The target is QueD, the 6-carboxytetrahydropterin synthase of Ignisphaera aggregans, and the binder is a nanobody.

Target sequence: MRYRVGVREYFSAAHRIENHQGPCRNLHGHTYIVDVEVESNSLSEMNMVIDIILLKKIARDAIEVLDHTYLNEVFRDKNVTSELIATYILERICTSLKALGITFLGIKVRIYESPTSWIEVEYP

Starting nanobody: EVQLLESGGGLVQPGGSLRLSCAASGRTSGIYAMGWFRQAPGKGREFVATIWWSVGVTYYGDSVKGRFTISRDNSKNTAYLQMNSLRAEDTAVYYCAAADNPKLDLRSPDSYDYWGQGTQVTVSS

Predicted complex (target, then binder):
């Protein structure tokens, strides 16, 4: 048996286009839709992979630190991409699940860059 | 509470290599990033490198890119810093740091909650 449980969240953040020639910057606001999925082959004593309310809280907490921020400051001296943002969110979720002693086969994070395009990362 | 213990410092010739280790113990399950900072005499702490604990994504300071490599072994709760092509300006006390709270700037010392005692690296000119 393989079980998957998923939640959808969203956040808004800004980023800038860095310019070598001076302080010229273009600030962009962006709404990101984020899907988080946890896979397991086992259930808890409550017959769940993870409580969906708890998973929503974990996902929201991971995303909320990015909400209303300048993403370039989180990832200074890096090109900020949806792949990097998704990987950060996945790291935070993984840390939270491990701290709670929750076992899993995998975690998947998908970020929609537009209504019709997305980037997805999976761990392991 | 998390304790960090650095090892592997020492004296090395310019162009040489050295590998630092940082073993974490205590309540380590909440750590999501570990990193290295360095401090030369009379200067503030400079960001060297950091790694996201689970997924292994790495960041480097500009002065060490291409020369230093951070890695980890989750089973040993240990981070490593492989330092190659060492230069006199790399001489410093190297500090291991760990983060268990969300922070936006992992290059800032303020984003790290736990610190080691430091290990001396000396590159003789």
């Amino acid at each position: 048996m393989r079980y998957r449980v998923g939640v959808r969240e969203y956040f808004s953040a800004a980023h800038r286009i860095e310019n070598h020639q001076g302080p010229c910057r273009n600030l962009h606001g962006h709404t990101y839709i984020v899907d988080v999925e946890v896979e397991s082959n086992s259930l808890s004593e409550m017959n769940m992979v993870i409580d969906i309310i708890l998973l929503k809280k974990i996902a929201r907490d991971a995303i909320e630190v990015l909400d209303h921020t300048y993403l370039n400051e989180v990832f200074r001296d890096k090109n900020v991409t949806s792949e990097l943002i998704a990987t950060y969110i996945l790291e935070r979720i993984c840390t939270s699940l491990k701290a709670l002693g929750i076992t899993f086969l995998g975690i998947k994070v998908r970020i929609y860059e537009s209504p019709t395009s997305w980037i997805e990362v999976e761990y392991p | 509470e998390v304790q960090l213990l650095e090892s592997g410092g020492g004296l090395v010739q310019p162009g040489g290599s050295l590998r630092l280790s940082c073993a974490a113990s205590g309540r380590t399950s909440g750590i999501y990033a570990m990193g290295w900072f360095r401090q030369a005499p009379g200067k503030g702490r400079e960001f060297v490198a950091t790694i996201w604990w689970s997924v292994g994504v790495t960041y480097y300071g500009d002065s060490v890119k291409g020369r230093f490599t951070i890695s980890r072994d989750n089973s040993k709760n240990t981070a490593y810093l492989q330092m190659n092509s060492l230069r006199a300006e790399d001489t410093a006390v190297y500090y291991c740091a760990a983060a268990d709270n969300p922070k936006l700037d992992l290059r800032s010392p303020d984003s790290y909650d736990y610190w080691g005692q430091g290990t001396q690296v000396t590159v003789s000119s």

The site is largely helical. On the target, Val65, Val74, Phe75, Leu84 and Tyr88 offer hydrophobic surface, a loop presents Arg76 and Asp77, and a helical stretch carries Glu91, Cys94, Thr95 and Lys98 near Tyr123 of a strand. Numbering runs sequentially along each chain, without an antibody scheme.

All structures and binding effects here come from computation rather than measurement. Each candidate is built on the running best and compared with it, and every mutation is in the nanobody.

## Candidate 1

Problem: What do p.Trp53Gln, p.Thr58Ala and p.Tyr59Gln do to CDR2?

Solution: The candidate is predicted to bind worse, with no reliable placement. Trp53 only grazes target Glu91 and Lys98, Tyr59 brushes Phe75 and Leu84, and Thr58 has no steady partner. Such light contacts explain little, though the rings may support the loop.

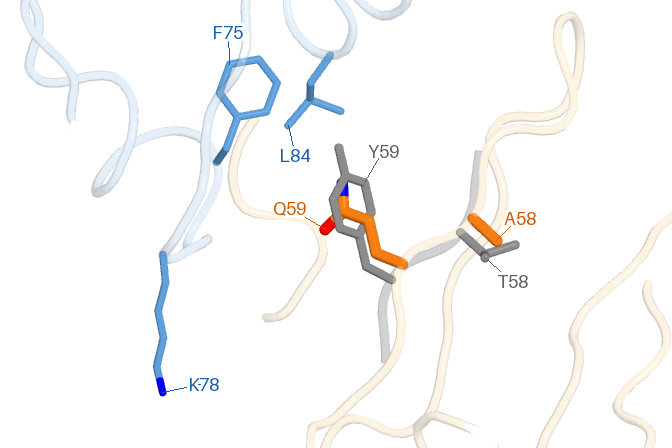
Mutations p.Tyr59Gln and p.Thr58Ala near Phe75, Lys78 and Leu84, with old side chains gray, new ones orange and target residues blue. Only one of the repeated predictions is pictured each time, with dashes for its possible hydrogen bonds; the discussion ignores those that don't recur across predictions.

## Candidate 2

Problem: How does the start respond to p.Tyr59Phe in CDR2 with p.Asp105Ser and p.Arg107Leu in CDR3?

Solution: Affinity is expected to drop sharply, and the pose is uncertain. Originally, Asp105 forms a salt bridge with target Arg76, while Arg107 hydrogen-bonds to that residue's backbone. Changing both may loosen CDR3, but the loss of Tyr59's hydroxyl cannot be separated out.

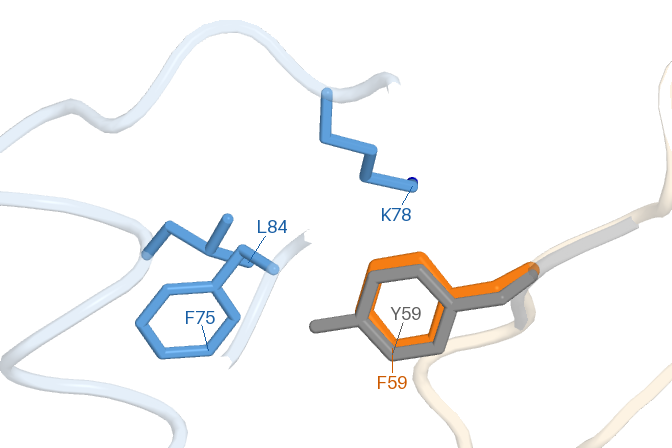
Mutation p.Tyr59Phe, laid onto the earlier pose, near target Phe75, Lys78 and Leu84.

## Candidate 3

Problem: What follows from p.Ile31Leu in CDR1 and p.Val55Ile in CDR2?

Solution: This pair is predicted to bind worse and finds no dependable pose. Ile31 only skims target Thr95, whereas Val55 rests against Thr87 and Glu91 and bonds to Glu91 through its backbone. An extra carbon might crowd that closer fit.

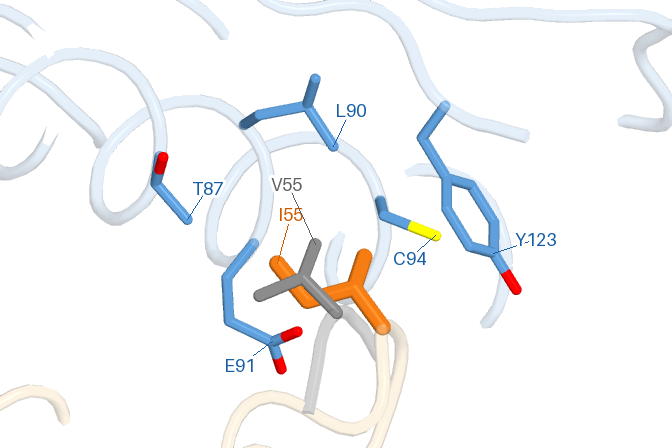
Mutation p.Val55Ile beside target Thr87, Leu90, Glu91, Cys94 and Tyr123.

## Candidate 4

Problem: Does adding a charge to CDR3 with p.Ser108Asp matter?

Solution: Predicted binding is about the same, so the start remains the running best. Neither serine nor aspartate makes a lasting target contact here.

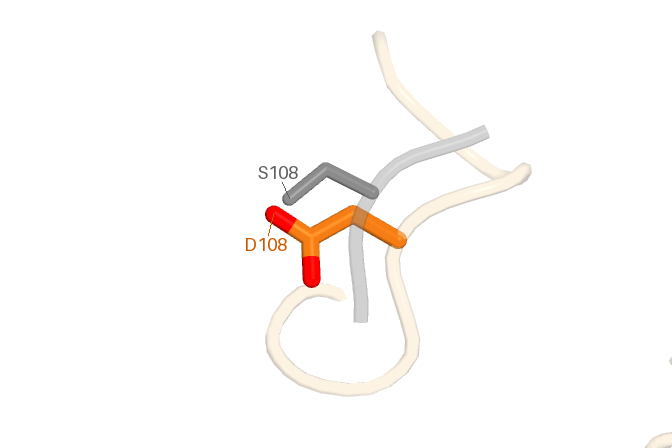
Mutation p.Ser108Asp, with no target residue close enough to draw.

## Candidate 5

Problem: What about two lysines, p.Ser29Lys in CDR1 and p.Arg107Lys in CDR3?

Solution: Little change in affinity is expected, and neither is kept. Lys29 leans on target Ala99, which serine merely grazed, while Lys107 gives up arginine's hydrogen bond and packing with Arg76. The effects may cancel, or both may be small.

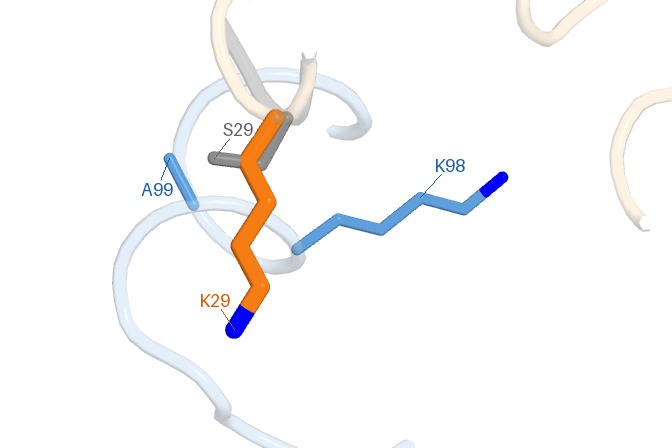
Mutation p.Ser29Lys near target Lys98 and Ala99.

## Candidate 6

Problem: How do p.Ile31Val, p.Ser54Arg and p.Leu106Tyr, one in each CDR, fare?

Solution: They are expected to reduce affinity greatly, leaving no trustworthy pose. Ile31 and Leu106 have little or no contact, but Ser54 hydrogen-bonds to target Glu91 and Lys98 and sits against Cys94. Arginine could be too long there, or be repelled by Lys98.

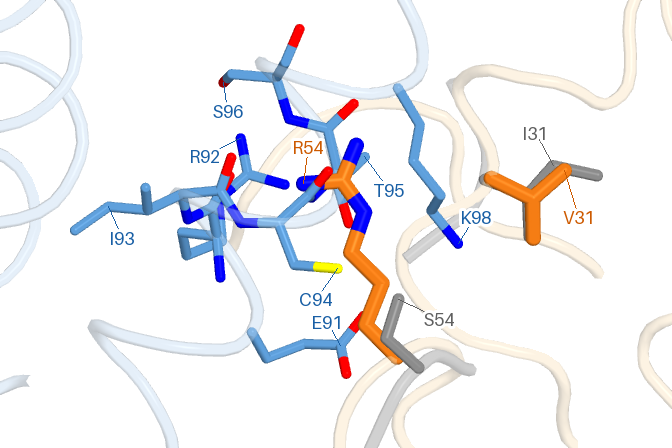
Mutations p.Ser54Arg and p.Ile31Val, laid onto the earlier pose, near target Glu91, Cys94, Thr95 and Lys98.

## Candidate 7

Problem: What comes of p.Tyr32Leu in CDR1 with p.Asp105His and p.Leu106Phe in CDR3?

Solution: The combination is predicted to bind worse, and its placement is unresolved. Before the change, Tyr32 lies on target Thr95, Asp105 pairs with Arg76, and Leu106 has no steady partner. Histidine may be an awkward neighbour for Arg76, but no single mutation can be blamed.

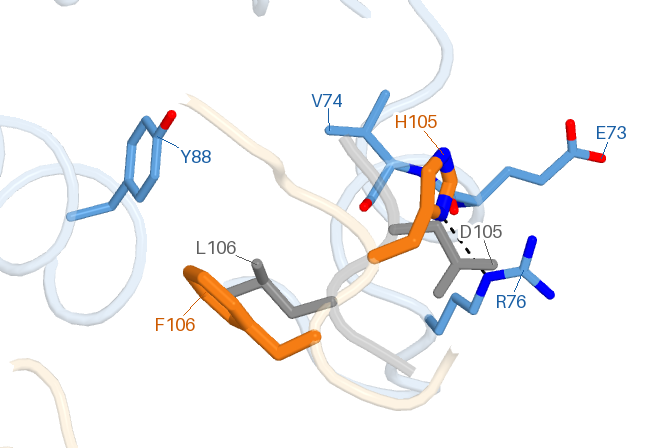
Mutations p.Asp105His and p.Leu106Phe near target Glu73, Val74, Arg76 and Tyr88.

## Candidate 8

Problem: What happens with p.Tyr59Leu in CDR2 and p.Leu106Gln in CDR3?

Solution: They are expected to reduce affinity, with no convincing pose. Tyr59 touches target Phe75 and Leu84 only lightly and Leu106 makes no stable contact, so the contacts leave this unexplained.

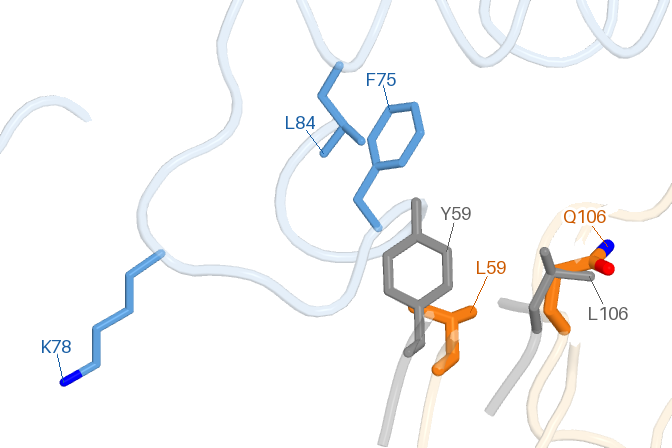
Mutations p.Tyr59Leu and p.Leu106Gln near target Phe75, Lys78 and Leu84.

## Candidate 9

Problem: What does p.Val55Trp do on its own?

Solution: It is predicted to bind far worse and does not settle into a pose. Val55 holds CDR2 against target Thr87 and Glu91. The bulky indole probably cannot fit while the backbone stays close enough to bond with Glu91.

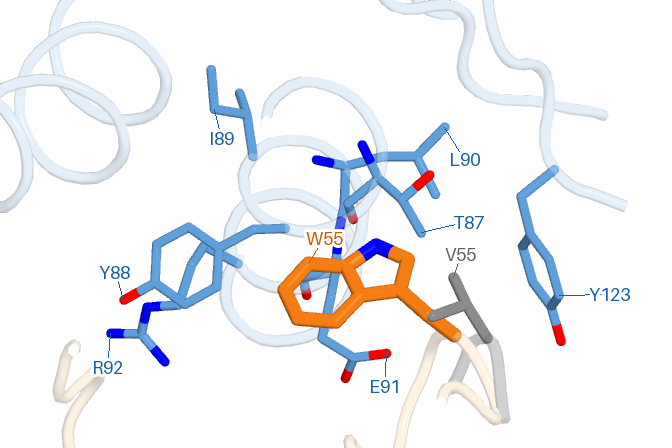
Mutation p.Val55Trp, laid onto the earlier pose, near target Thr87, Leu90, Glu91 and Tyr123.

## Candidate 10

Problem: Where do p.Ile31Arg in CDR1 and p.Leu104Met in CDR3 lead?

Solution: A large loss of affinity is expected, and the pose is in doubt. Leu104 nestles against target Val65 and Val74, where longer methionine may fit poorly. Arginine also brings a charge to a position that only brushed Thr95, so either could be responsible.

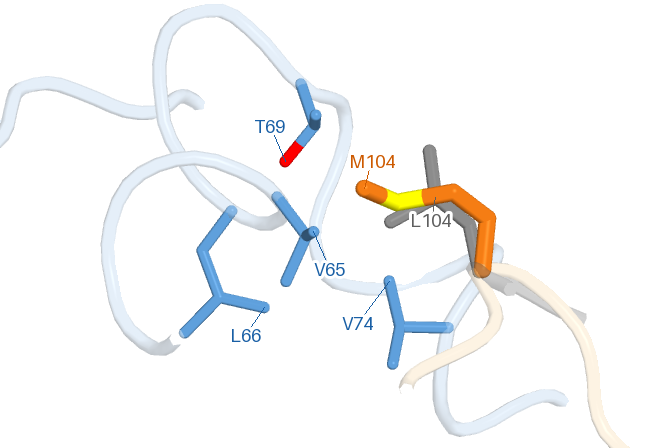
Mutation p.Leu104Met, laid onto the earlier pose, near target Val65, Leu66, Thr69 and Val74.

## Candidate 11

Problem: What does p.Leu104Ala do on its own?

Solution: It is predicted to bind better and becomes the running best. Where leucine met target Val65 and Val74, alanine meets Val74, Phe75 and Tyr88, suggesting that a smaller side chain lets CDR3 sit closer to the aromatic rings. Elsewhere, nanobody Ser29, Tyr32 and Val55 gain packing with Ala99, Glu91 and Leu90 respectively, while Pro102 loses it with Arg92 and Arg107 with Arg76.

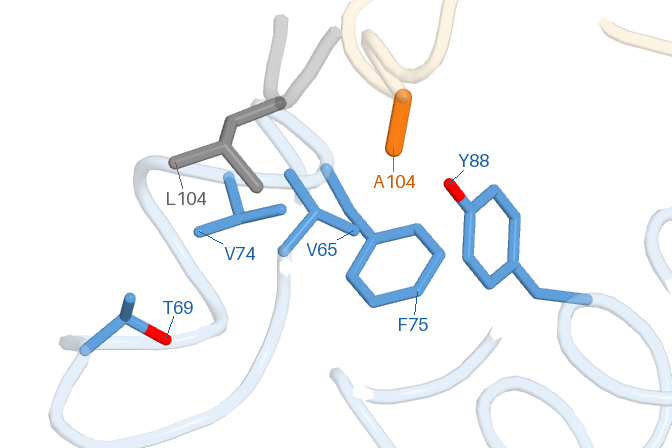
Mutation p.Leu104Ala among target Val65, Thr69, Val74, Phe75 and Tyr88.

## Candidate 12

Problem: How do p.Val55Gly, p.Ala104Ile and p.Asp105Tyr affect this design?

Solution: Much worse binding is predicted, without a credible pose. Glycine removes the side chain that lay on target Leu90, Glu91 and Tyr123, isoleucine restores bulk beside Phe75 and Tyr88, and tyrosine cannot form the salt bridge with Arg76. Any of these could contribute.

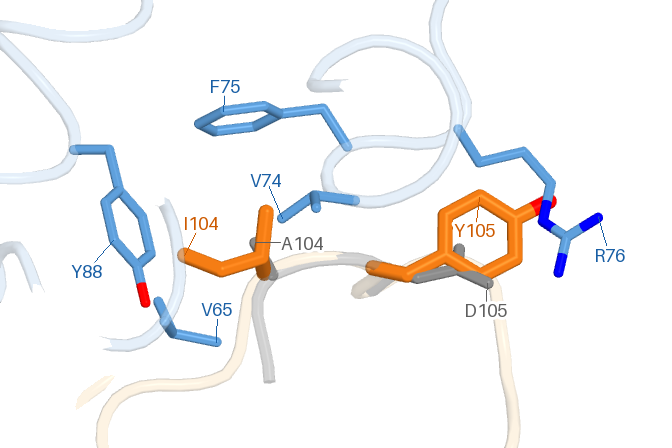
Mutations p.Ala104Ile and p.Asp105Tyr, laid onto the earlier pose, near target Val74, Phe75, Arg76 and Tyr88.

## Candidate 13

Problem: What is the effect of p.Tyr32Leu, p.Ser54Val and p.Asp105Ser together?

Solution: They are expected to enhance affinity greatly, and all three are carried forward. Val54 keeps the backbone bond to target Glu91 and trades serine's side-chain hydrogen bonds for packing against Glu91, Cys94, Thr95, Lys98 and Tyr123. Even charged residues have carbon stems that valine can cover. Leu32 retains Arg92 and Thr95 but leaves Glu91, and Ser105 lies against Phe75 and Arg76 without the salt bridge.

Nanobody Val57 and Tyr59 gain contacts with Thr87 and Leu84, while Ser29 leaves Ala99 and Ala104 leaves Val74. The credit belongs to the set. Notice that Leu32 and Ser105 each appeared earlier in a candidate that lost ground.

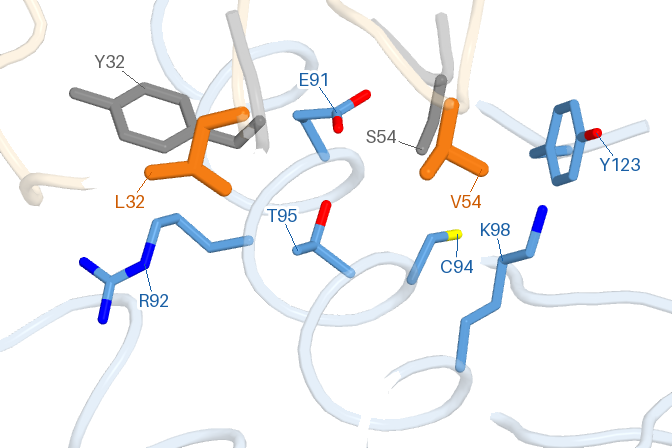
Mutations p.Ser54Val and p.Tyr32Leu against target Glu91, Arg92, Cys94, Thr95, Lys98 and Tyr123.

## Candidate 14

Problem: Does p.Gly30Ser in CDR1 make a difference?

Solution: Affinity is expected to stay about level, and glycine is retained. Both residues only skim target Thr95. A backbone hydrogen bond appears between nanobody Val54 and target Tyr123, with no evident benefit.

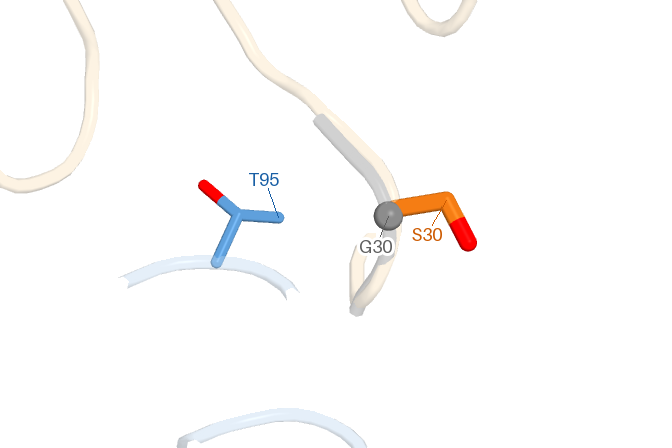
Mutation p.Gly30Ser near target Thr95.

## Candidate 15

Problem: What results from p.Val55Ile in CDR2 with p.Asp110His in CDR3?

Solution: The candidate is predicted to bind far worse. Ile55 keeps valine's contacts with target Leu90, Glu91, Cys94 and Tyr123, but His110 loses the salt bridge that Asp110 makes with Arg76 in the running best. New contacts from Val54 to Tyr123 and Ala104 to Val74 do not compensate. The bridge is one suspect, though Ile55 has now featured in two setbacks.

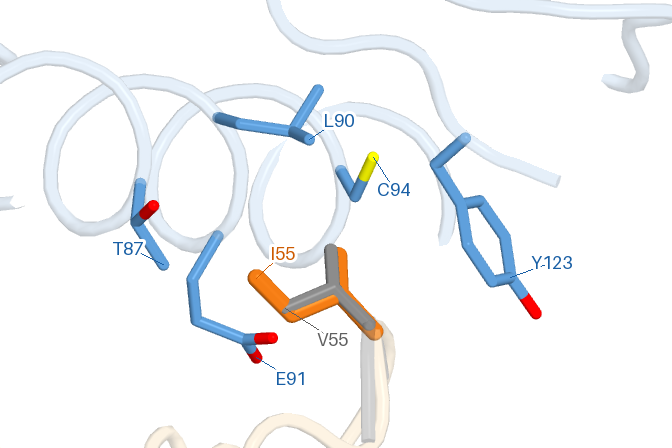
Mutation p.Val55Ile against target Thr87, Leu90, Glu91, Cys94 and Tyr123.

## Candidate 16

Problem: How do p.Trp52Phe in CDR2 and p.Asp110Glu in CDR3 fare?

Solution: They are expected to reduce affinity steeply, and no pose is well supported. Trp52 lies across target Tyr88 and Glu91, and a smaller ring may cover them less well. Glutamate keeps the charge that pairs with Arg76 but changes its reach. The two effects cannot be told apart.

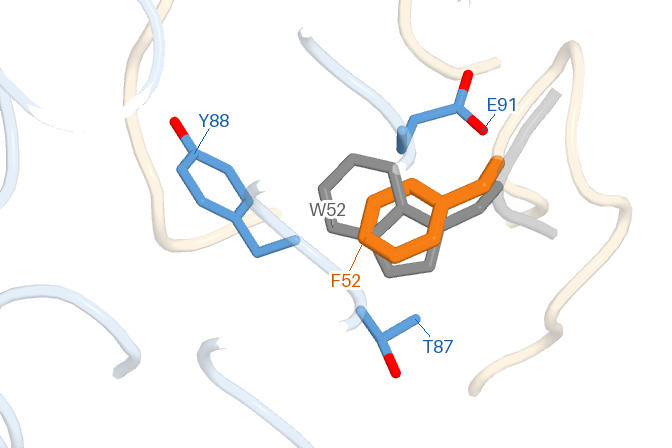
Mutation p.Trp52Phe near target Thr87, Tyr88 and Glu91.

## Candidate 17

Problem: What do p.Ala33Lys in CDR1 and p.Leu106Phe in CDR3 bring?

Solution: The pair is predicted to bind better and becomes the running best. Phe106 reaches target Leu84, a natural hydrophobic partner, where leucine had no steady contact. Nanobody Trp53 also gains a backbone hydrogen bond to Glu91. Position 33 has no stable target contact before or after, so the ring is the more visible explanation, although an indirect role for lysine remains possible.

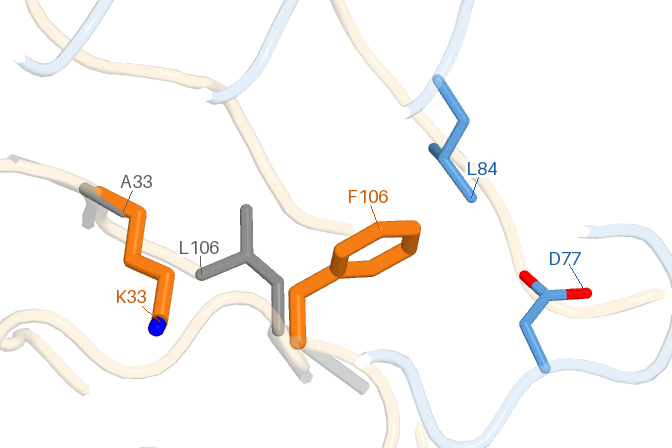
Mutations p.Leu106Phe and p.Ala33Lys, with target Asp77 and Leu84.

## Candidate 18

Problem: What changes with p.Gly30His and p.Ile31Leu in CDR1 and p.Asp110Thr in CDR3?

Solution: Predicted binding is essentially unchanged, and none is adopted. His30 gains packing on target Ala99, Leu31 grazes Glu91 and Thr95 as isoleucine did, and Thr110 only brushes Arg76. The lost salt bridge is either offset or less important than candidate 15 suggests.

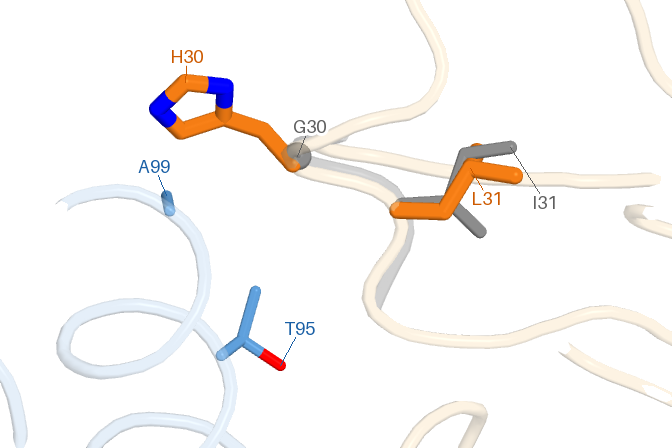
Mutations p.Gly30His and p.Ile31Leu near target Thr95 and Ala99.

## What the predictions favor

Candidate 17 is the best overall, with a confidently modelled interface and far better predicted binding than the start. It carries p.Tyr32Leu, p.Ala33Lys, p.Ser54Val, p.Leu104Ala, p.Asp105Ser and p.Leu106Phe.

Final nanobody: EVQLLESGGGLVQPGGSLRLSCAASGRTSGILKMGWFRQAPGKGREFVATIWWVVGVTYYGDSVKGRFTISRDNSKNTAYLQMNSLRAEDTAVYYCAAADNPKASFRSPDSYDYWGQGTQVTVSS

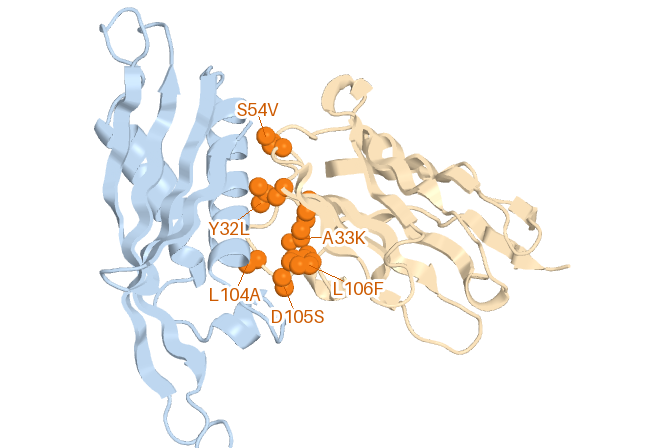
The whole final complex, with the target pale blue, the nanobody pale orange and side chains that differ from the start as orange spheres.

The predictions favor a CDR2 held close to target Glu91, which bonds to the backbone of nanobody Trp53, Val54 and Val55. The two compact valines cover the surface around Leu90, Cys94 and Tyr123. Beside them, Trp52 lies on Tyr88 and Glu91, and Leu32 of CDR1 rests on Arg92 and Thr95.

In CDR3, they favor a small residue at 104 against target Phe75 and Tyr88, the only gain traced to a single mutation. Serine at 105 fits beside Phe75 and Arg76, and aromatic Phe106 joins Tyr59 on Leu84. Polar partners line the target's loop, with Arg107 pairing with Asp77, and Ser108 and Asp110 meeting Arg76, though those three positions can each change in some setting without a net predicted loss.

The clearest thing to avoid is a bulky residue at 55. With less certainty, since the mutations came in groups, the predictions also disfavor any other replacement of Val55, arginine at 54, larger side chains at 104, and the loss of Trp52 or Tyr59.